# Side-chain changes in a minibinder against tRNA-specific adenosine deaminase

The starting design is a 63-residue, three-helix minibinder directed at tRNA-specific adenosine deaminase. Nothing here is measured: the structures and all effects on binding are computed.

Target sequence: MQAWDKWDARFMELCKSISSWSSCYQHGRKIGAIIVKNKRILTTGYNGAPSGLTSCMERGECLRRNLGIPSGTRQELCYAIHAEQNAIIQAAKLGVSIDGATLYCTHQPCVICAKMIINAGIRRVVYAEGYPDEFSVDLMSQAGVLLERYCPDEAQPDGLA

Starting design: HLSPQERMNIVIAKAHRQEAILLGADDGLSDGDRYWKIFMSFLREEDGKDDEDGGRLADKILN

The two are predicted to dock like this:
């Protein structure tokens, strides 16, 4: 019997494909996200400059790398909107409810994204890469949001059939 | 020219509409598997429209 639900695998592969849409420059991280409910895809997102602004690729520079900011820290120091943020904002733009949904993301959510995820009514988050910061994990745990790392070569965590 | 996200929104909308048309079909599929099959069909169709430039929507998930 497979350790992971086939739906988590399908949706995570879609997230990885979506991350390729990111125009994050050279040393930046390309991140993709989707929001799903009842196996139906509701919204997508990738990290990138706000609509109408010059992308990091077009600028030829990455603010984080230019400032020497370690990966996974000070995530507010970036021109780009995060993939999770964009996926949530798409729900508002399209007029689609994401209450009770699952968010898939290629990378662990930062603390700012965690707060948005909680207030969006998302009940479950699945990510593939990165190390979740302790504060984000604690916030989501207190809010009853299930946070799981997708590991296709390992057993699926308890609490998911 | 539409962004990849705008093109994906079209695919998602088409899949939802087609699923509603096929509601109650007796094809031996669960509702989720039926939706996924429909979604992938439209994703492949949309990807084919972009032969000139790349930026394929379905390239990695069709494997």
């Amino acid at each position: 019997m497979q350790a992971w639900d086939k739906w988590d695998a399908r949706f995570m592969e879609l997230c990885k494909s979506i991350s390729s849409w990111s125009s994050c420059y050279q040393h930046g991280r390309k991140i993709g996200a989707i929001i799903v409910k009842n196996k139906r895809i509701l919204t997508t997102g990738y990290n990138g400059a706000p609509s109408g602004l010059t992308s990091c690729m077009e600028r030829g520079e990455c603010l984080r790398r230019n400032l020497g900011i370690p990966s996974g820290t000070r995530q507010e120091l970036c021109y780009a909107i995060h993939a999770e943020q964009n996926a949530i904002i798409q729900a508002a733009k399209l007029g689609v409810s994401i209450d009770g949904a699952t968010l898939y993301c290629t990378h662990q959510p930062c603390v700012i994204c965690a707060k948005m995820i909680i207030n969006a009514g998302i009940r479950r988050v699945v990510y593939a890469e990165g190390y979740p910061d302790e504060f984000s994990v604690d916030l989501m745990s207190q809010a009853g949001v299930l946070l799981e790392r997708y590991c296709p070569d390992e057993a699926q965590p308890d609490g998911l059939a | 020219h539409l962004s990849p996200q705008e093109r994906m929104n079209i695919v998602i909308a088409k899949a939802h509409r087609q699923e509603a048309i096929l509601l109650g079909a007796d094809d031996g599929l669960s509702d989720g598997d039926r939706y996924w099959k429909i979604f992938m069909s439209f994703l492949r169709e949309e990807d084919g429209k972009d032969d000139e430039d790349g930026g394929r929507l379905a390239d990695k998930i069709l494997n």

Binder helix 1 runs beside a target strand, where Gln5 and His16 hydrogen-bond to the backbone of target Thr44 and Ile41, respectively. On helix 2, Asp33 pairs with target Lys6 and Arg10, while Trp36 rests against target Trp7, Arg10 and Phe11. Helix 3 lays Leu57 on target Trp21 and Ile61 on target Leu14.

Each step alters the working design, meaning the best one so far. Residues belong to the binder unless marked as the target's.

## Step 1: G32D and D53I

What follows when helix 2 gains an aspartate and helix 3 trades one for isoleucine?

Prediction: Predicted binding is much stronger. Gly32 only grazes the target, whereas Asp32 lies against target Trp7 and Lys39 and forms a salt bridge with target Arg40. Asp53 has no lasting partner, but Ile53 meets the ring of target Trp21. Charge pairing and nonpolar burial may both contribute, and both changes enter the working design.

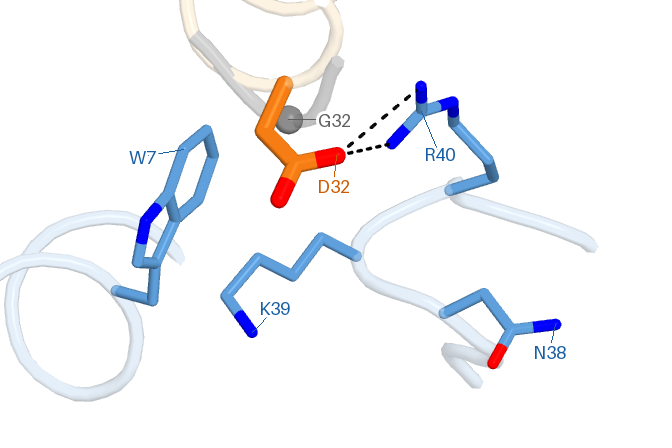
G32D beside target Trp7, Lys39 and Arg40, with the old side chain gray, the new one orange and target residues blue. In every panel, a dashed line is a polar contact in that particular model; the description keeps to bonds found in a majority of the models.

## Step 2: D33E and K60N

How does a longer acid on helix 2 fare alongside asparagine on helix 3?

Prediction: Predicted binding is about the same. Glu33 keeps the aspartate's salt bridges to target Lys6 and Arg10, whose flexible side chains probably accommodate either length. Position 60 stays marginal, brushing target Ser17 instead of Glu13. Neither change is kept.

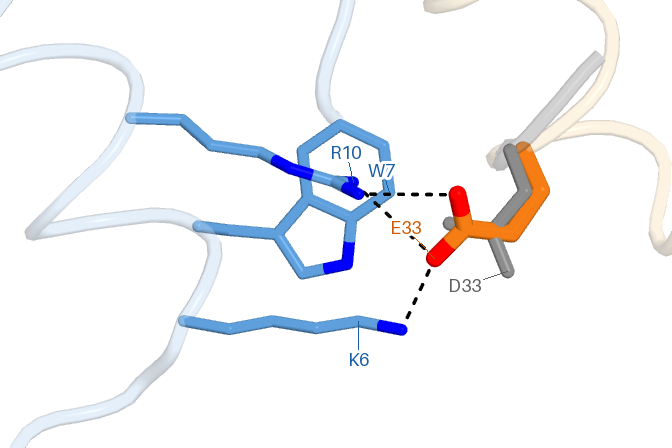
D33E with target Lys6, Trp7 and Arg10.

## Step 3: I12Y and H16F

What do tyrosine and phenylalanine do on helix 1?

Prediction: The pair weakens predicted binding and is dropped. Ile12 rests on target Ile41, while Tyr12 reaches along the strand and hydrogen-bonds to target Thr44 and Gln90. However, Phe16 cannot make histidine's backbone hydrogen bond, Met8 loses target Ile18 and Thr44, and Phe39 loses target Leu14. The bulky tyrosine may gain its contacts at its neighbours' expense.

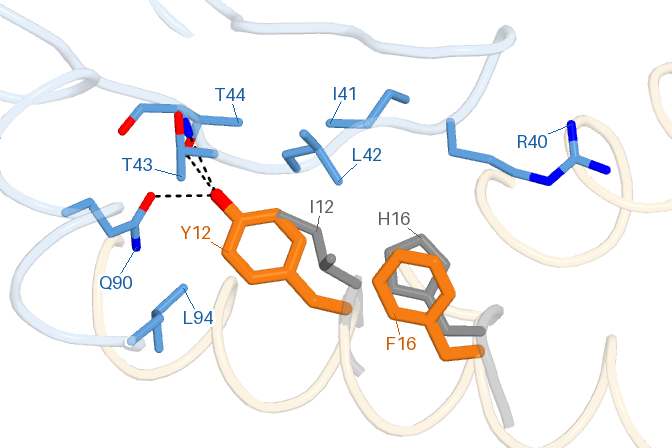
I12Y and H16F with target Arg40 through Thr44, Gln90 and Leu94.

## Step 4: D32E and F39I

Suppose helix 2 lengthens an acid and swaps phenylalanine for isoleucine. What happens?

Prediction: Binding is predicted to be weaker, so the working design stands. Glu32 preserves the aspartate's contacts. Phe39 spans target Leu14 and Ile41, but the shorter Ile39 scarcely reaches the latter. A poorly filled nonpolar patch is the likelier cause, though neither change is tested alone.

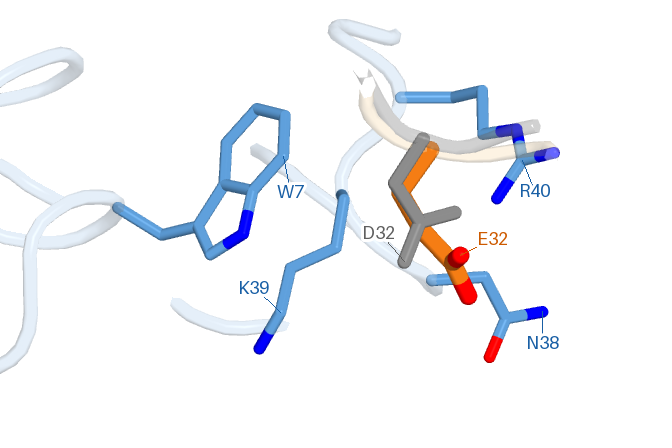
D32E with target Trp7, Lys39 and Arg40.

## Step 5: N9E and D33Y

What if helix 1 gains an acid while helix 2 exchanges one for tyrosine?

Prediction: Predicted binding is much weaker, and the binder cannot be placed reliably. In the working design, Asn9 hydrogen-bonds to target Gln90 and Asp33 pairs with target Lys6 and Arg10. Tyrosine lacks the charge for that pairing, a plausible cost to which Glu9 may add. Both are discarded.

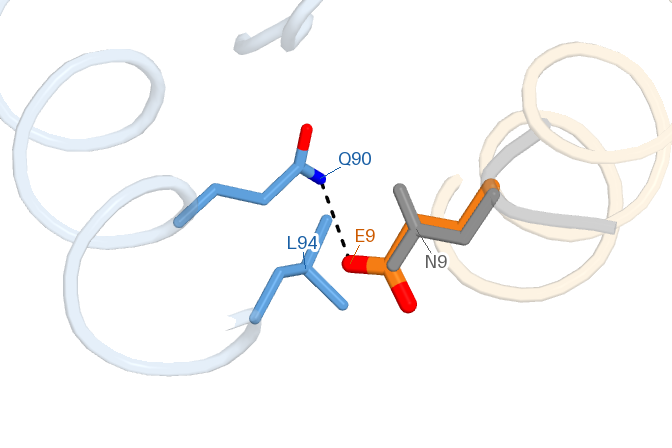
N9E with target Gln90 and Leu94.

## Step 6: D32I and W36T

How does helix 2 respond to two β-branched side chains?

Prediction: Much weaker binding is predicted, with no trustworthy pose, and neither change stays. Isoleucine cannot reproduce Asp32's salt bridge to target Arg40. Threonine is probably too small to replace Trp36 across target Trp7, Arg10 and Phe11. Either loss could matter.

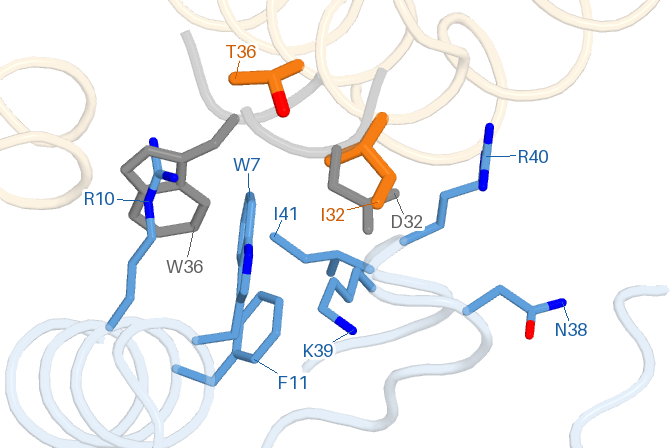
D32I and W36T with target Trp7, Arg10, Phe11 and Arg40.

## Step 7: I12T and W36A

What comes of threonine on helix 1 and alanine on helix 2?

Prediction: Predicted binding becomes far weaker, and the binder's placement is uncertain. Threonine offers less nonpolar surface where Ile12 meets target Ile41, and alanine removes the whole Trp36 ring system. Packing probably suffers on both helices, and the pair is rejected.

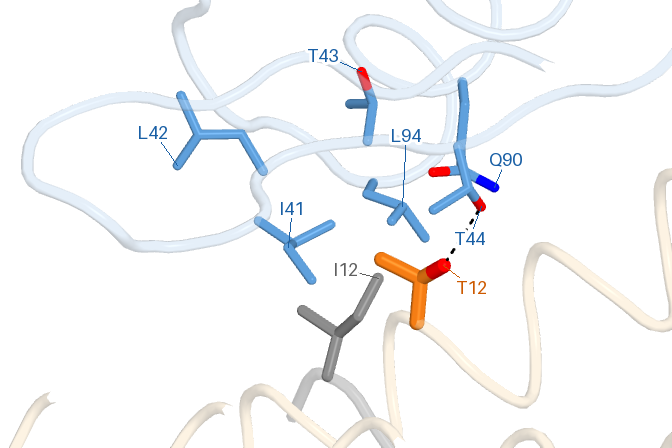
I12T with target Ile41 through Thr44.

## Step 8: D32L and D33Y

What is the effect of replacing adjacent acids on helix 2 with uncharged residues?

Prediction: The variant has far weaker predicted binding and no dependable pose. Neither replacement can form the aspartates' salt bridges to target Lys6, Arg10 and Arg40. This basic patch seems to favor negative charge over added bulk, and both aspartates remain.

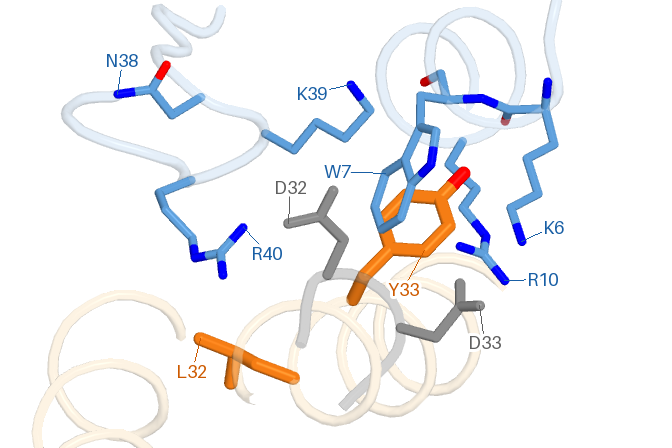
D33Y and D32L, laid onto the earlier design's pose, with target Lys6, Arg10 and Arg40.

## Step 9: Q5H and H16Q

Does it matter if glutamine and histidine trade places on helix 1?

Prediction: Predicted binding hardly moves. His5 gives up Gln5's hydrogen bonds to target Thr44 but lies against target Tyr46, Asn86 and Gln90. Gln16 loses the bond to the backbone of target Ile41. New packing may offset these losses, or the bonds may contribute little. The working design is unchanged.

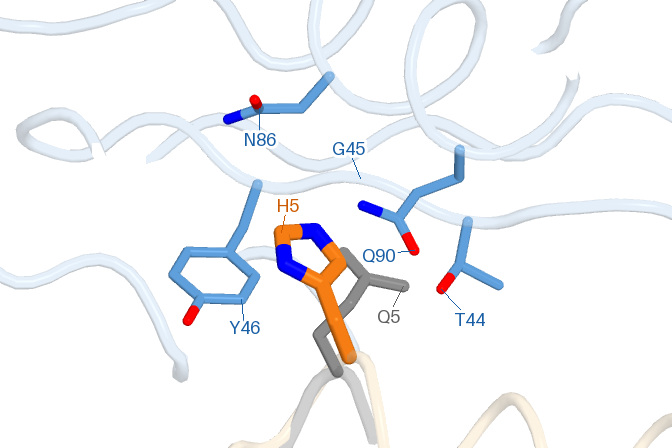
Q5H with target Thr44, Tyr46, Asn86 and Gln90.

## Step 10: I21A and W36F

How do smaller nonpolar side chains on helices 1 and 2 compare?

Prediction: They give weaker predicted binding and are left out. Position 21 has no stable target contact in either form. Phe36 still meets target Trp7 and Arg10 but misses target Phe11, which tryptophan reaches. The smaller ring is the likelier cause, although Ala21 could affect the binder's own fold.

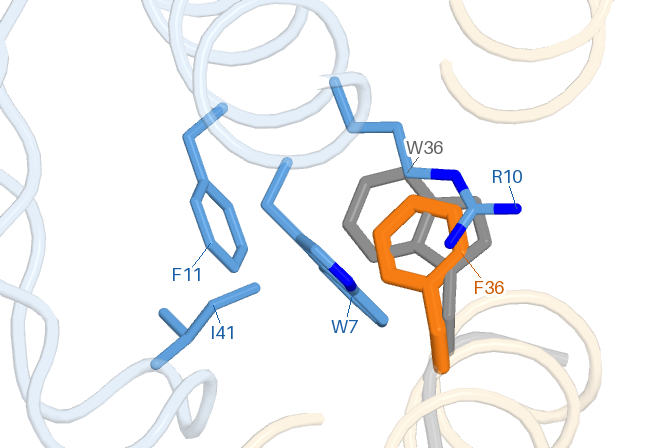
W36F with target Trp7, Arg10 and Phe11.

## Step 11: Y35W and W36F

What happens when one ring on helix 2 grows and its neighbour shrinks?

Prediction: Predicted binding is weaker, and neither change is adopted. Phe36 again falls short of target Phe11. Trp35 touches target Arg40 and Ile41 but lacks tyrosine's hydrogen bond to the latter's backbone. Since W36F appears in both this step and the previous one, the effect of Y35W itself is unclear.

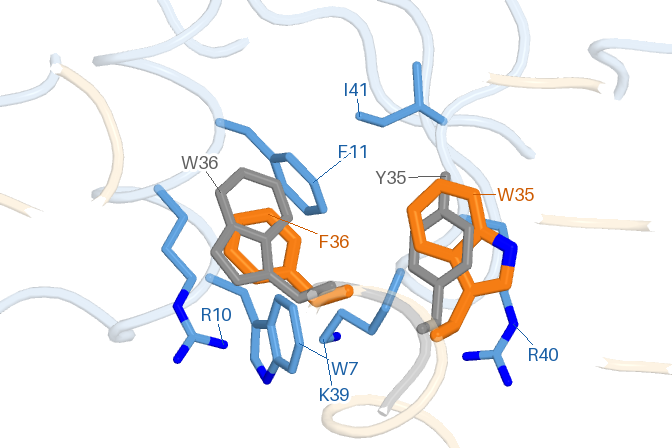
W36F and Y35W with target Trp7, Phe11, Arg40 and Ile41.

## Step 12: I12Q and K60R

Where do glutamine on helix 1 and arginine on helix 3 leave the design?

Prediction: Its predicted binding is much weaker. Gln12 still touches target Ile41 and adds hydrogen bonds to the backbone of target Ile41 and Leu42, but His16 loses its own bond to that strand. Arg60 gives up lysine's faint contact with target Glu13. Position 60 tolerates asparagine, so suspicion falls on Gln12, whose bonds may not repay the cost of removing water from an amide. The pair is set aside.

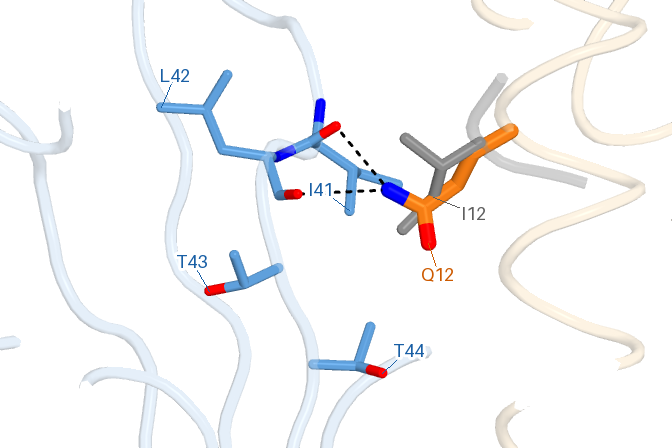
I12Q with target Ile41 through Thr44.

## Step 13: H16Q and W36Q

What if glutamine replaces a ring on each of helices 1 and 2?

Prediction: Binding is computed to be far weaker, with no reliable pose, so both rings stay. H16Q is tolerated in step 9, which points toward W36Q here. A flexible, polar amide is probably a poor substitute for a broad indole against target Trp7, Arg10 and Phe11.

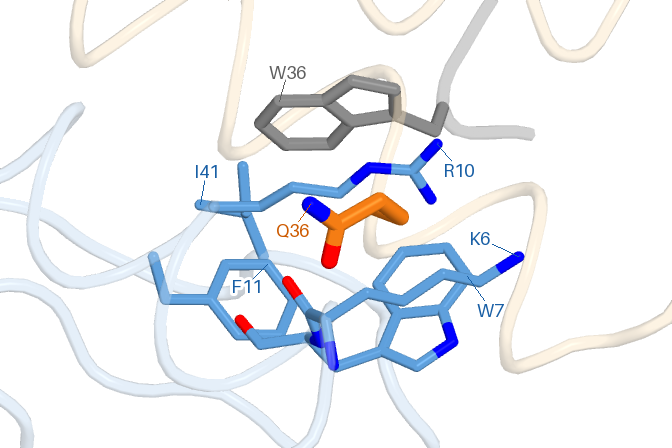
W36Q, laid onto the earlier design's pose, with target Trp7, Arg10 and Phe11.

## Step 14: D33E and K60I

How does glutamate on helix 2 combine with isoleucine on helix 3?

Prediction: Predicted binding is essentially unchanged. Glu33 again holds the salt bridges to target Lys6 and Arg10. Ile60 settles on target Ser17 in place of lysine's glancing contact with target Glu13, while Ile53 loses target Trp21. These shifts may cancel, and neither change is retained.

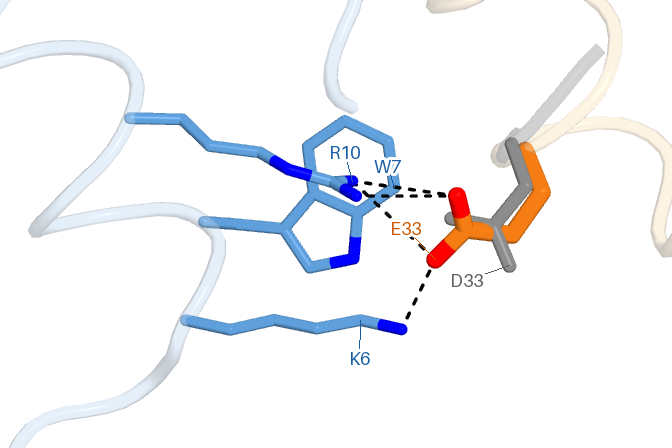
D33E beside target Lys6, Trp7 and Arg10.

## Step 15: D47F and I61Y

What do new aromatic rings on helices 2 and 3 do?

Prediction: Predicted binding is stronger. In the working design, neither Asp47 nor Ile61 holds a lasting target contact. Phe47 now meets target Trp21, and Tyr61 lies along target Arg10 while hydrogen-bonding to target Glu13. Ile53 also gains target Leu14 and Ser17, although Tyr35 and Leu57 lose some packing. Both rings plausibly help by engaging idle positions, and both are carried forward.

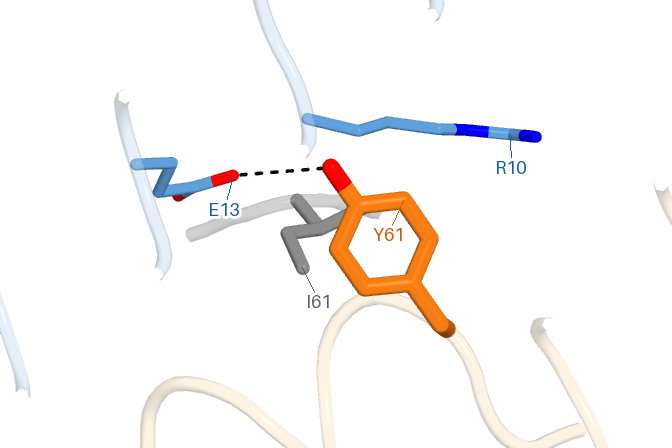
I61Y with target Arg10 and Glu13, the old binder laid onto the new pose.

## Step 16: P4K and H16Y

How does helix 1 respond to lysine and tyrosine?

Prediction: Predicted binding stays roughly level with the new working design. Lys4 leans on target Trp21, as proline does. Tyr16 keeps the hydrogen bond to the backbone of target Ile41 and adds contact with target Arg40. Each seems largely to repeat its predecessor's role, and neither is kept.

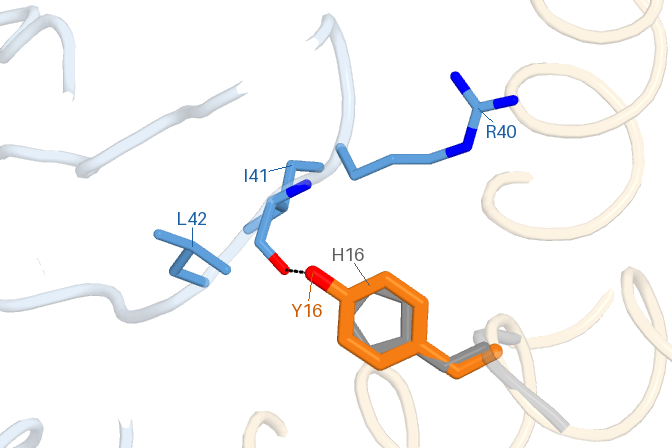
H16Y with target Arg40, Ile41 and Leu42.

## Step 17: D33P and L57R

What results from proline on helix 2 and arginine on helix 3?

Prediction: Predicted binding is much weaker, and the pair is rejected. Pro33 loses the salt bridges to target Lys6 and Arg10, and Arg57 loses leucine's contact with target Glu13 and Leu14. Ile53, Lys60 and Tyr61 also shed contacts, suggesting that helix 3 sits less snugly. The cost cannot be assigned to one change.

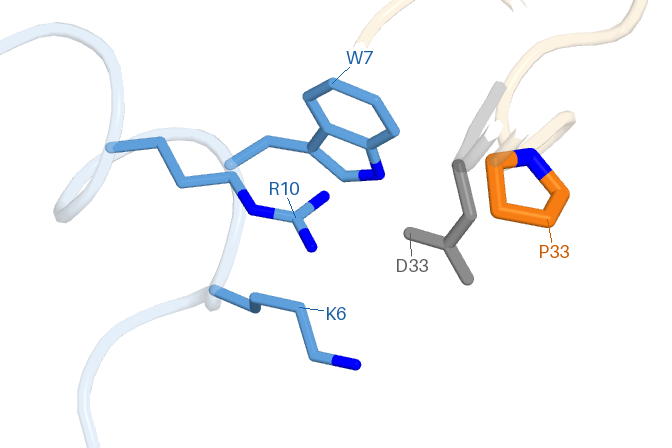
D33P with target Lys6, Trp7 and Arg10.

## The design with G32D, D47F, D53I and I61Y

The best design overall comes from step 15, and its predicted binding is much stronger than the starting design's. Its interface is modelled with confidence.

Final sequence: HLSPQERMNIVIAKAHRQEAILLGADDGLSDDDRYWKIFMSFLREEFGKDDEIGGRLADKYLN

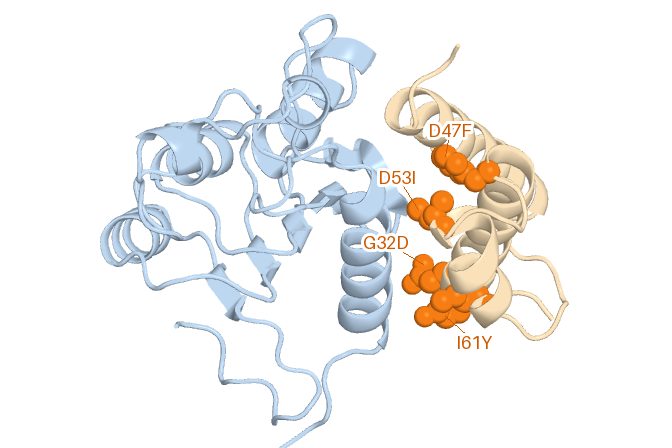
The final complex, with the target pale blue, the binder pale orange and side chains that differ from the start as orange spheres.

## What this target wants from a binder

The predictions favor acids at binder positions 32 and 33, facing target Arg40, Lys6 and Arg10, with either aspartate or glutamate serving at 33. Beside them, they favor tryptophan at 36 to cover target Trp7, Arg10 and Phe11. Every variant that replaces it has weaker predicted binding, with those carrying phenylalanine losing least.

Nonpolar side chains are favored over the target's hydrophobic surface: Ile12 and Phe39 around target Ile41, Phe47 and Ile53 at target Trp21, and Leu57 at target Leu14. Tyr35 and Tyr61 each combine packing with a hydrogen bond. Positions 4, 5, 16 and 60 accept some substitutions with little predicted effect.

Because the changes come in pairs, these single-position preferences are inferences. Together they argue against removing the helix 2 acids at 32 and 33, shrinking the rings at 36 and 39, or placing polar groups at 12 and 57, even where new hydrogen bonds appear.